The target is an acyl carrier protein from Clostridia, a small, acidic protein of the family that carries growing fatty acid chains. The site is a mostly helical surface with adjoining loops, where aspartates and glutamates surround several hydrophobic side chains.

Target sequence: MTIDKIKEVLADHLDMDTAGITSETTFDDLGIDSLETVEIMMELEDEFGIEISVADVGKTVGSLVEYIDSKKE

The starting binder is an antibody Fv: VH: QVQLVQSGAEVKKPGASVKVSCKASGYTFTDSFINWMRQAPGQGLEWMGWISAKRGRTKYADKFQGRVTFTLDTSISTAYMELSRLRSDDTAVYYCARRKRGSGVFDYWGQGTLVTVSS VL: DVVMTQSPLSLPVTLGQPASISCRSSQSLLDINGNTYLHWYLQKPGQSPQLLIYKVSNRASGVPDRFSGSGSGTDFTLKISRVEAEDVGVYYCMQQLNGLATFGQGTKLEIK

This is the structural model for those sequences.
């Protein structure tokens, strides 16, 4: 599941428990700044074998899931 | 007490390379990004890029892409910046700084390392 | 690349008088979460830069309340309500949008 992989990357990257992360969770809720966002997106590019345009990703984990799933097609 | 201590001044000839070290203490090194900046004499600050101490990922400013390499030795909490094919306009003080999580600021800076490139 | 433009580049000020420094970006610094990663640093003579203001208007620990930051979008201002001798140095704005960083040219504040 795309969201499960995203949670794994977030947990590892941020040293946080991701049990409470849902599709409605915003990146601001996680305290992620713009530099951390770039590093996380680069990790996800490697995990999914895609290119991610950070400007096109929405505010929530759910929007990131949708973005990644659209690129896997 | 967070501290970043850089290696000493270097004098280099054009065409050479320089490697500057930045040893961190007082915090968990792998929880940080190390950013590198430089400042030519009488000039402003210029950002060169960052390295993730946790994962080793790097981002370089376009100007330095292809000439600069950031590396780590996490066993001694140390980051390195290597700049190759030096030229006289690379003469500058080079700084490392820790990025603070959440805000993205550079809250602790090294003391700076003067690199002089002269023929 | 985002270009940061500061004005003035040289700012002589009489002790006790206010000072204002402008920083303009070539594009909006508002990220998708509504955060603006615009920071101000002070480099005192002979020292490394030190954080003054972060995220537009938040003072760093130990920074006197005579310093304030404001602005949004592309236009930002650092104000010093009453300049003191210890405020001498070069002030830099810095943006950090999308994991890249860009400094302004610096504003040298001097006591006249």
């Amino acid at each position: 599941m795309t969201i499960d992989k995203i949670k794994e990357v977030l947990a590892d990257h941020l040293d946080m428990d991701t049990a409470g992360i849902t599709s409605e969770t915003t990146f601001d809720d996680l305290g992620i700044d713009s530099l951390e966002t770039v590093e996380i997106m680069m990790e996800l590019e490697d995990e999914f074998g895609i290119e991610i345009s950070v400007a096109d990703v929405g505010k929530t984990v759910g929007s990131l899931v949708e973005y990644i799933d659209s690129k896997k097609e | 007490q967070v501290q970043l201590v850089q290696s000493g001044a270097e004098v280099k000839k054009p065409g050479a390379s320089v490697k500057v070290s930045c040893k961190a203490s007082g915090y968990t090194f792998t929880d940080s990004f190390i950013n590198w900046m430089r400042q030519a004499p009488g000039q402003g600050l210029e950002w060169m890029g960052w390295i993730s101490a946790k994962r080793g990922r790097t981002k370089y400013a376009d100007k330095f892409q292809g000439r600069v390499t950031f590396t780590l030795d996490t066993s001694i909490s140390t980051a390195y910046m290597e700049l190759s094919r030096l030229r006289s306009d690379d003469t500058a003080v080079y700084y490392c700084a820790r990025r603070k999580r959440g805000s993205g600021v550079f809250d602790y800076w090294g003391q700076g390392t003067l690199v002089t490139v002269s023929s | 690349d985002v270009v940061m433009t500061q004005s003035p580049l040289s700012l002589p000020v009489t002790l006790g008088q206010p000072a204002s420094i402008s920083c303009r970006s070539s594009q909006s610094l508002l990220d998708i979460n509504g955060n603006t990663y615009l920071h101000w640093y002070l480099q005192k003579p002979g020292q490394s830069p030190q954080l003054l203001i972060y995220k537009v208007s938040n003072r760093a620990s130990g920074v006197p309340d005579r310093f304030s930051g404001s602005g949004s979008g592309t236009d930002f201002t650092l104000k010093i309500s009453r300049v003191e001798a210890e405020d001498v140095g070069v002030y830099y704005c810095m943006q950090q949008l999308n994991g890249l960083a860009t400094f302004g040219q610096g504003t040298k504040l001097e006591i006249k």

Residues are numbered sequentially along each chain; binder residues are marked VH or VL, and the rest belong to the target. All structures and binding changes come from computational predictions, not measurements. Each candidate is compared with its parent, the best design so far.

For binding to the target, VL glycine 99 to proline is predicted to be detrimental. The glycine lies just within reach of Ser34, Leu35 and Val38, and the candidate cannot be placed reliably on the target. Proline may restrict a backbone shape that CDR-L3 needs, and the glycine stays.

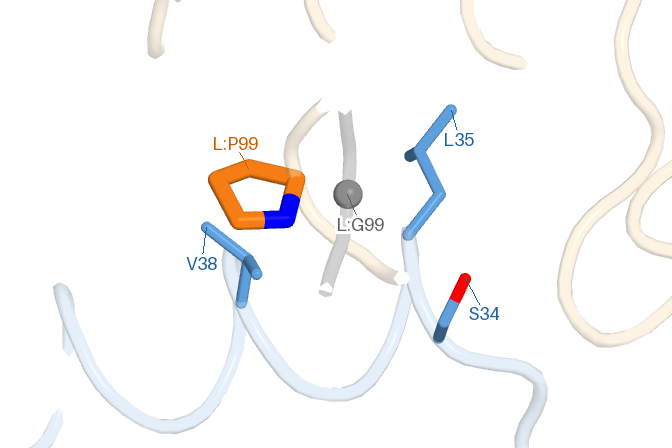
VL glycine 99 (gray) to proline (orange), laid onto the parent's pose, with target Ser34, Leu35 and Val38 in blue. These views use one predicted model apiece and draw its polar contacts as dashes; the text goes by what most predictions agree on, which may be fewer bonds.

Let's talk about VH arginine 57 to tyrosine together with VL leucine 97 to tryptophan. The pair helps predicted binding. In CDR-H2, the arginine rests on Met42 and forms salt bridges with Glu43 and Asp46; tyrosine lies against Met42 and Glu43 and hydrogen-bonds to Asp46. In CDR-L3, the leucine only grazes Ser34, and tryptophan finds no lasting contact. This candidate alone cannot divide the credit, and both mutations carry forward.

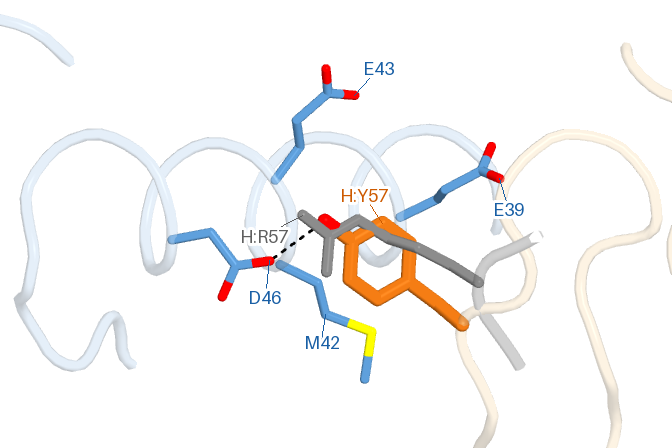
VH arginine 57 to tyrosine, with target Glu39, Met42, Glu43 and Asp46.

Against the target, the VL glutamine 96 to isoleucine candidate is predicted to perform far worse than the parent. This CDR-L3 glutamine has no stable target contact here, and the candidate yields no dependable pose, so the contacts do not explain the drop. The parent stands.

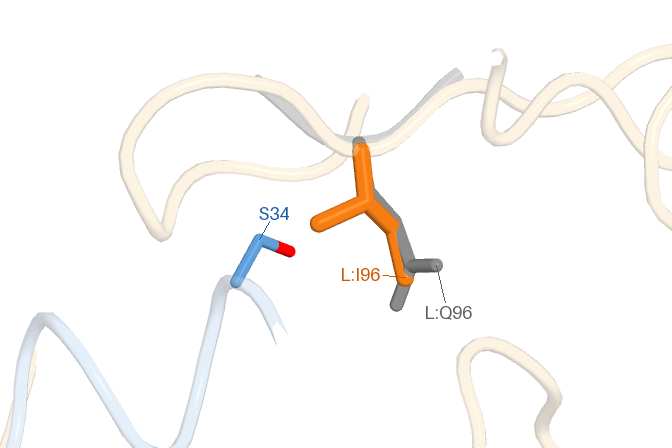
VL glutamine 96 to isoleucine, laid onto the parent's pose near target Ser34.

Combining VH phenylalanine 33 to leucine with VH tryptophan 50 to tyrosine is strongly detrimental to modelled binding. The phenylalanine covers Leu35, Glu36 and Glu39, while the tryptophan covers Leu35, Val38 and Met42. No convincing complex emerges with the smaller pair. Lost coverage around Leu35 is a plausible cause, though neither mutation can be blamed alone, and both are dropped.

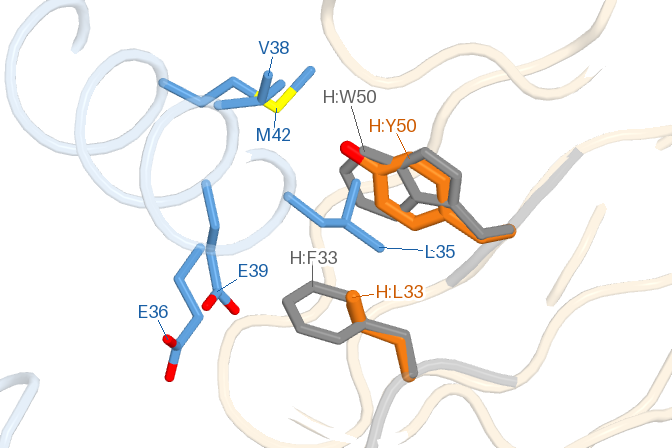
VH phenylalanine 33 to leucine and tryptophan 50 to tyrosine, laid onto the parent's pose by target Leu35, Glu36, Val38, Glu39 and Met42.

Consider VH tyrosine 57 back to arginine. It hurts predicted binding. Arginine touches Glu39 and Met42 and pairs with Asp46, but gives up the packing against Glu43. Because VL Trp97 remains, this reversal isolates the value of the tyrosine, which stays. Even on an acidic surface, a ring can apparently fit better than a positive charge.

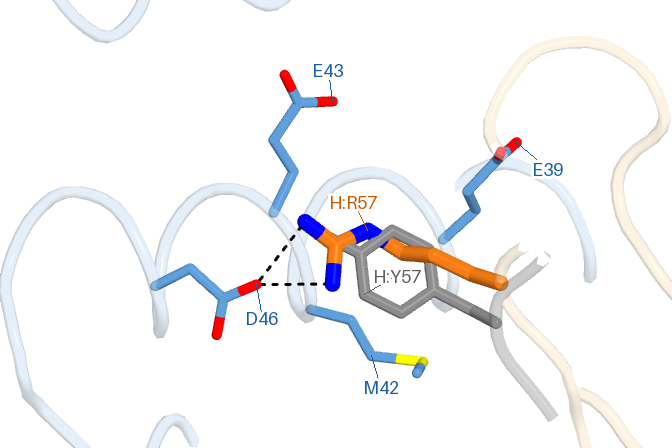
VH tyrosine 57 to arginine, with target Glu39, Met42, Glu43 and Asp46.

The VH tyrosine 57 to phenylalanine candidate performs worse than the parent in the model. Its ring still lies on Met42 and Glu43 and also meets Glu39, but it has no hydroxyl to offer Asp46. That hydrogen bond probably contributes to the advantage of tyrosine, which is retained.

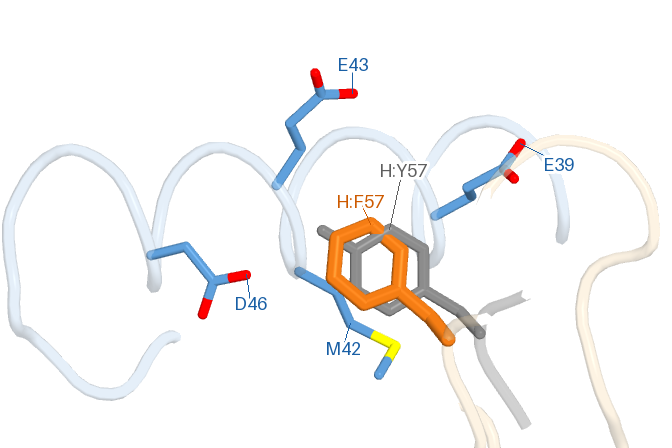
VH tyrosine 57 to phenylalanine, with target Glu39, Met42, Glu43 and Asp46.

For predicted binding, VH arginine 99 to threonine is beneficial, giving a new parent. This CDR-H3 position loses its salt bridge to Asp33 but keeps touching Leu35. Meanwhile, VL Ile32 gains contact with Phe27 and Val57, and VL Asn33 hydrogen-bonds to Thr37. The shorter side chain may let CDR-L1 settle closer, outweighing the lost charge pair.

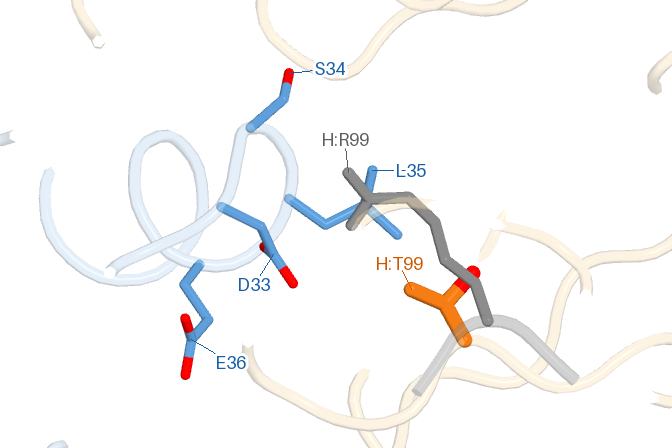
VH arginine 99 to threonine, with target Asp33, Ser34, Leu35 and Glu36.

Let's look at VH phenylalanine 33 to valine. It weakens computed binding and is set aside. The ring in CDR-H1 spans Leu35, Glu36 and Glu39, whereas valine reaches only Leu35. Glutamates have nonpolar stems as well as charged tips, and valine seems too short to cover them.

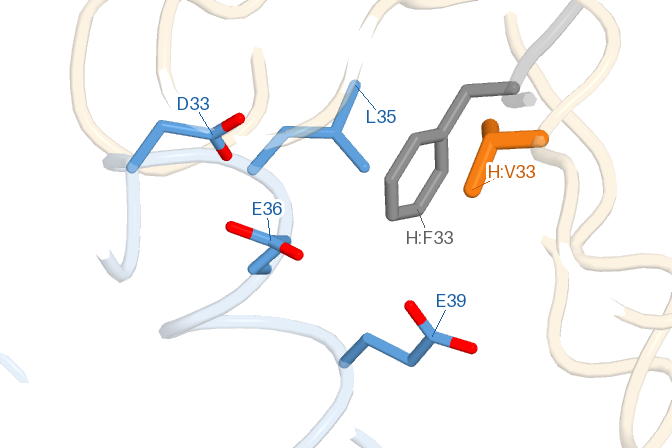
VH phenylalanine 33 to valine, with target Leu35, Glu36 and Glu39.

Against the target, VH arginine 101 to histidine is expected to perform worse than the parent. From CDR-H3, arginine forms salt bridges with both Glu36 and Glu39. Histidine, shorter and mostly uncharged, touches and hydrogen-bonds to Glu36 alone. Losing the two charge pairs is the likely cost, and arginine remains.

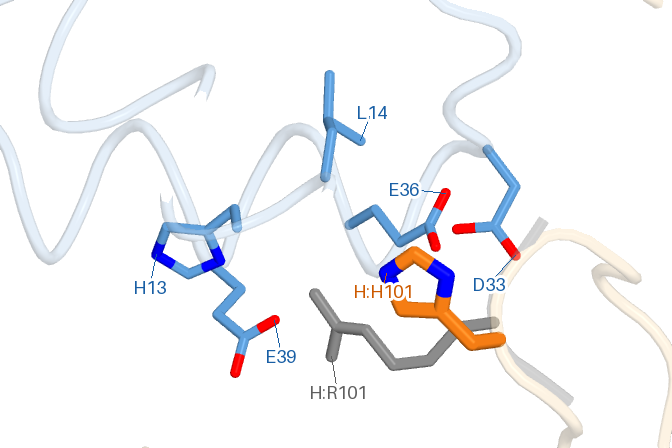
VH arginine 101 to histidine, with target Glu36 and Glu39.

With VH Thr99 now in place, VH tyrosine 57 to arginine is again detrimental to predicted binding. This time arginine forms salt bridges with both Glu43 and Asp46, but the ring's packing on Glu43 is gone and VH Trp50 loses touch with Met42. The added charge pairs do not appear to compensate, so tyrosine is kept.

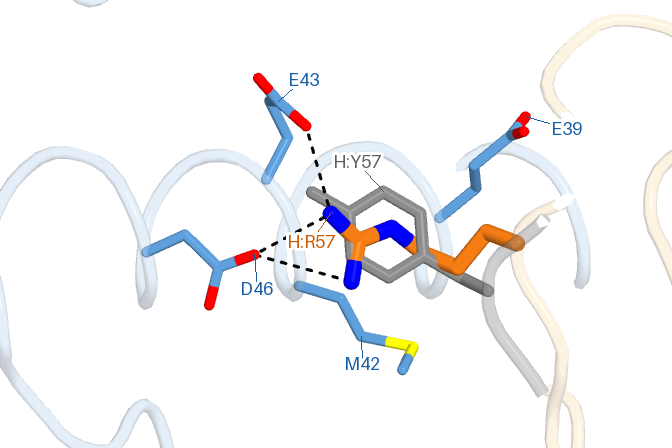
VH tyrosine 57 to arginine, beside target Glu39, Met42, Glu43 and Asp46.

Let's talk about VL tryptophan 97 back to leucine. It leaves modelled binding about the same. Tryptophan only brushes Ser34 and Ala55, leucine holds no consistent contact, and nearby CDR-L1 trades some contacts for others. The parent keeps tryptophan, but the earlier paired gain seems to come mainly from VH Tyr57.

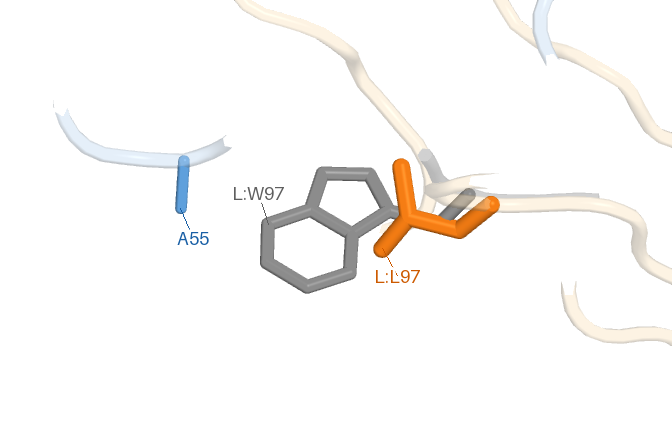
VL tryptophan 97 to leucine, with target Ala55.

The VL glycine 99 to tyrosine candidate is predicted to perform far worse than the parent. Tyrosine reaches Val38, but the glycine's backbone hydrogen bond to Ser34 disappears, as do those from VH Gly102 and VH Ser103 to Asp33. Together with the proline result, this suggests that the position needs to be small and flexible. Glycine stays.

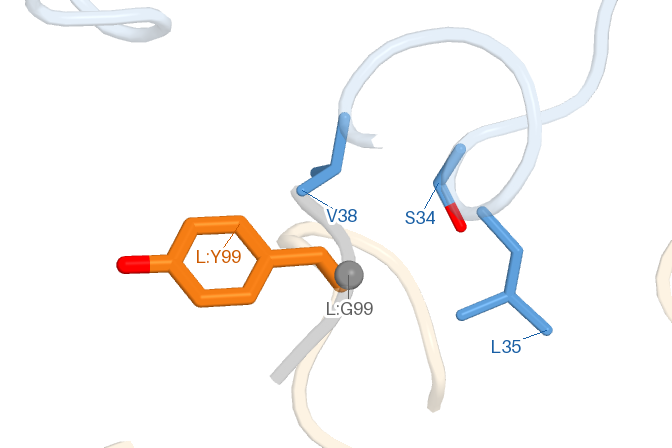
VL glycine 99 to tyrosine, with target Ser34, Leu35 and Val38.

On the present parent, VL glutamine 96 to isoleucine is beneficial for predicted binding and carries forward. The glutamine now rests against Leu35, and isoleucine keeps that contact with a nonpolar surface better matched to leucine. VL Asn33 also gains Phe27 while losing its bond to Thr37. The only sequence difference from the earlier attempt is VH Thr99, so removing that arginine may have made room for this packing.

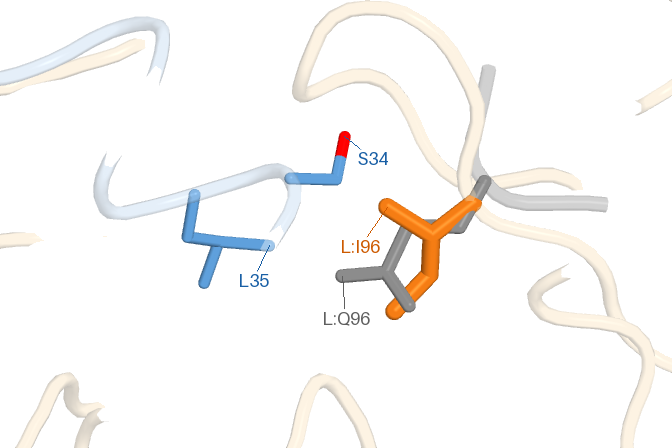
VL glutamine 96 to isoleucine, with target Ser34 and Leu35.

Consider VH tryptophan 50 to methionine together with VH glycine 102 to arginine. The pair badly hurts computed binding. Arginine preserves the glycine's backbone bonds to Asp33 and Glu36 and adds a salt bridge to Glu36. Methionine, however, scarcely reaches Leu35 and abandons Val38, and VL Ile96 also loses Leu35. Poorer hydrophobic packing is a reasonable suspect, but the mutations are not tested separately. Neither is kept.

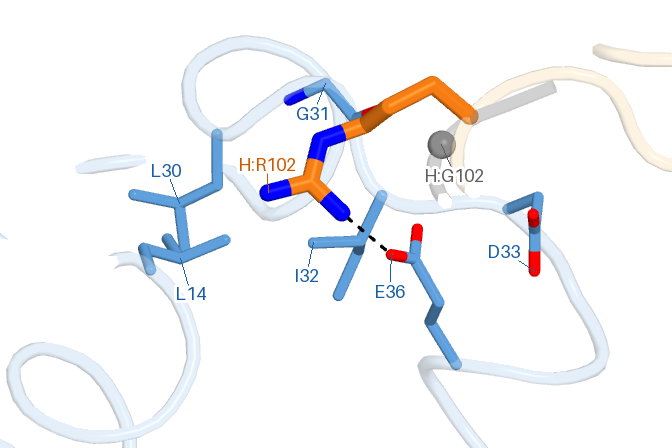
VH glycine 102 to arginine, with target Ile32, Asp33 and Glu36.

Against the target, VH arginine 101 to lysine performs worse than the parent in the model. Lysine still touches Glu36 and pairs with Glu39, but the salt bridge to Glu36 is lost. Charge alone appears insufficient: arginine's broad, forked tip can engage both glutamates, which neither lysine nor histidine manages here. Arginine is retained.

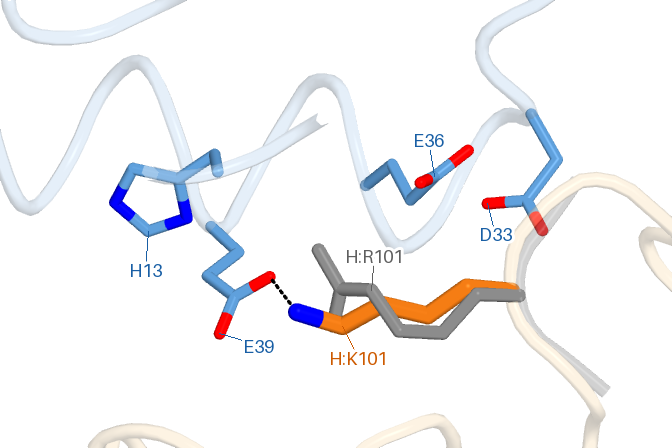
VH arginine 101 to lysine, with target Glu36 and Glu39.

For binding to the target, VH lysine 54 to arginine is predicted to be neutral. The CDR-H2 lysine hydrogen-bonds to the backbones of Asp12 and His13. Arginine keeps the His13 bond while VH Arg55 picks up the one to Asp12, which may even out the exchange. The parent is unchanged.

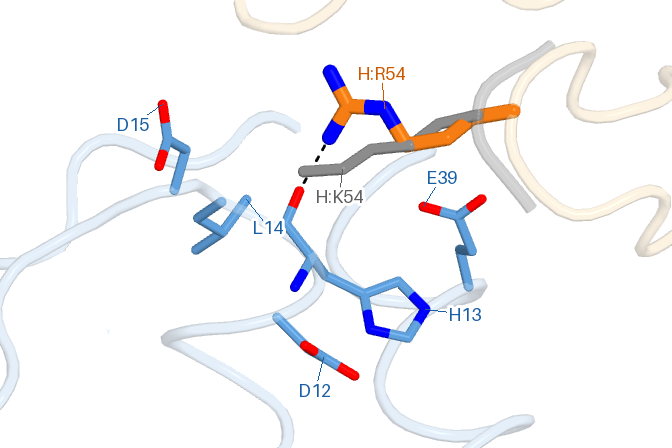
VH lysine 54 to arginine, with target Asp12, His13 and Asp15.

The best design carries VH arginine 57 to tyrosine, VH arginine 99 to threonine, VL glutamine 96 to isoleucine and VL leucine 97 to tryptophan. It is predicted to bind far better than the start, with moderate confidence in the modelled interface.

Its sequence is: VH: QVQLVQSGAEVKKPGASVKVSCKASGYTFTDSFINWMRQAPGQGLEWMGWISAKRGYTKYADKFQGRVTFTLDTSISTAYMELSRLRSDDTAVYYCARTKRGSGVFDYWGQGTLVTVSS VL: DVVMTQSPLSLPVTLGQPASISCRSSQSLLDINGNTYLHWYLQKPGQSPQLLIYKVSNRASGVPDRFSGSGSGTDFTLKISRVEAEDVGVYYCMQIWNGLATFGQGTKLEIK

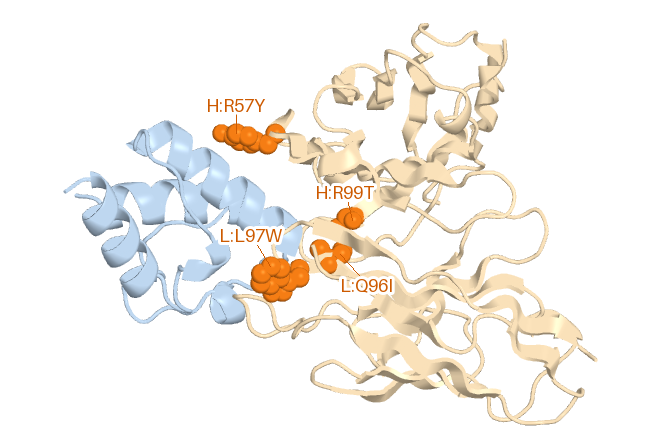
The final complex, with the target pale blue, the binder pale orange and side chains that differ from the start as orange spheres.

The predictions favor a binder that surrounds Leu35 with the large aromatics VH Phe33 and VH Trp50, the compact VH Thr99 and, once that threonine is present, the nonpolar VL Ile96. Along the acidic helix, they favor VH Arg101 to span Glu36 and Glu39, and VH Tyr57 to offer a ring to Met42 and Glu43 and a hydroxyl to Asp46. Backbone hydrogen bonds from CDR-H3 and CDR-L3 hold Asp33 and Ser34, while CDR-L1 covers Phe27, Thr37 and Val57. There is some latitude at VH 54, which accepts lysine or arginine, and at VL 97, which accepts leucine or tryptophan.

The predictions argue against shrinking the aromatic pair, putting a bulky or rigid residue in place of VL Gly99, and adding positive charge simply because the target is acidic. At both VH 57 and VH 99, a well-fitting neutral residue is expected to bind better than a salt-bridging arginine.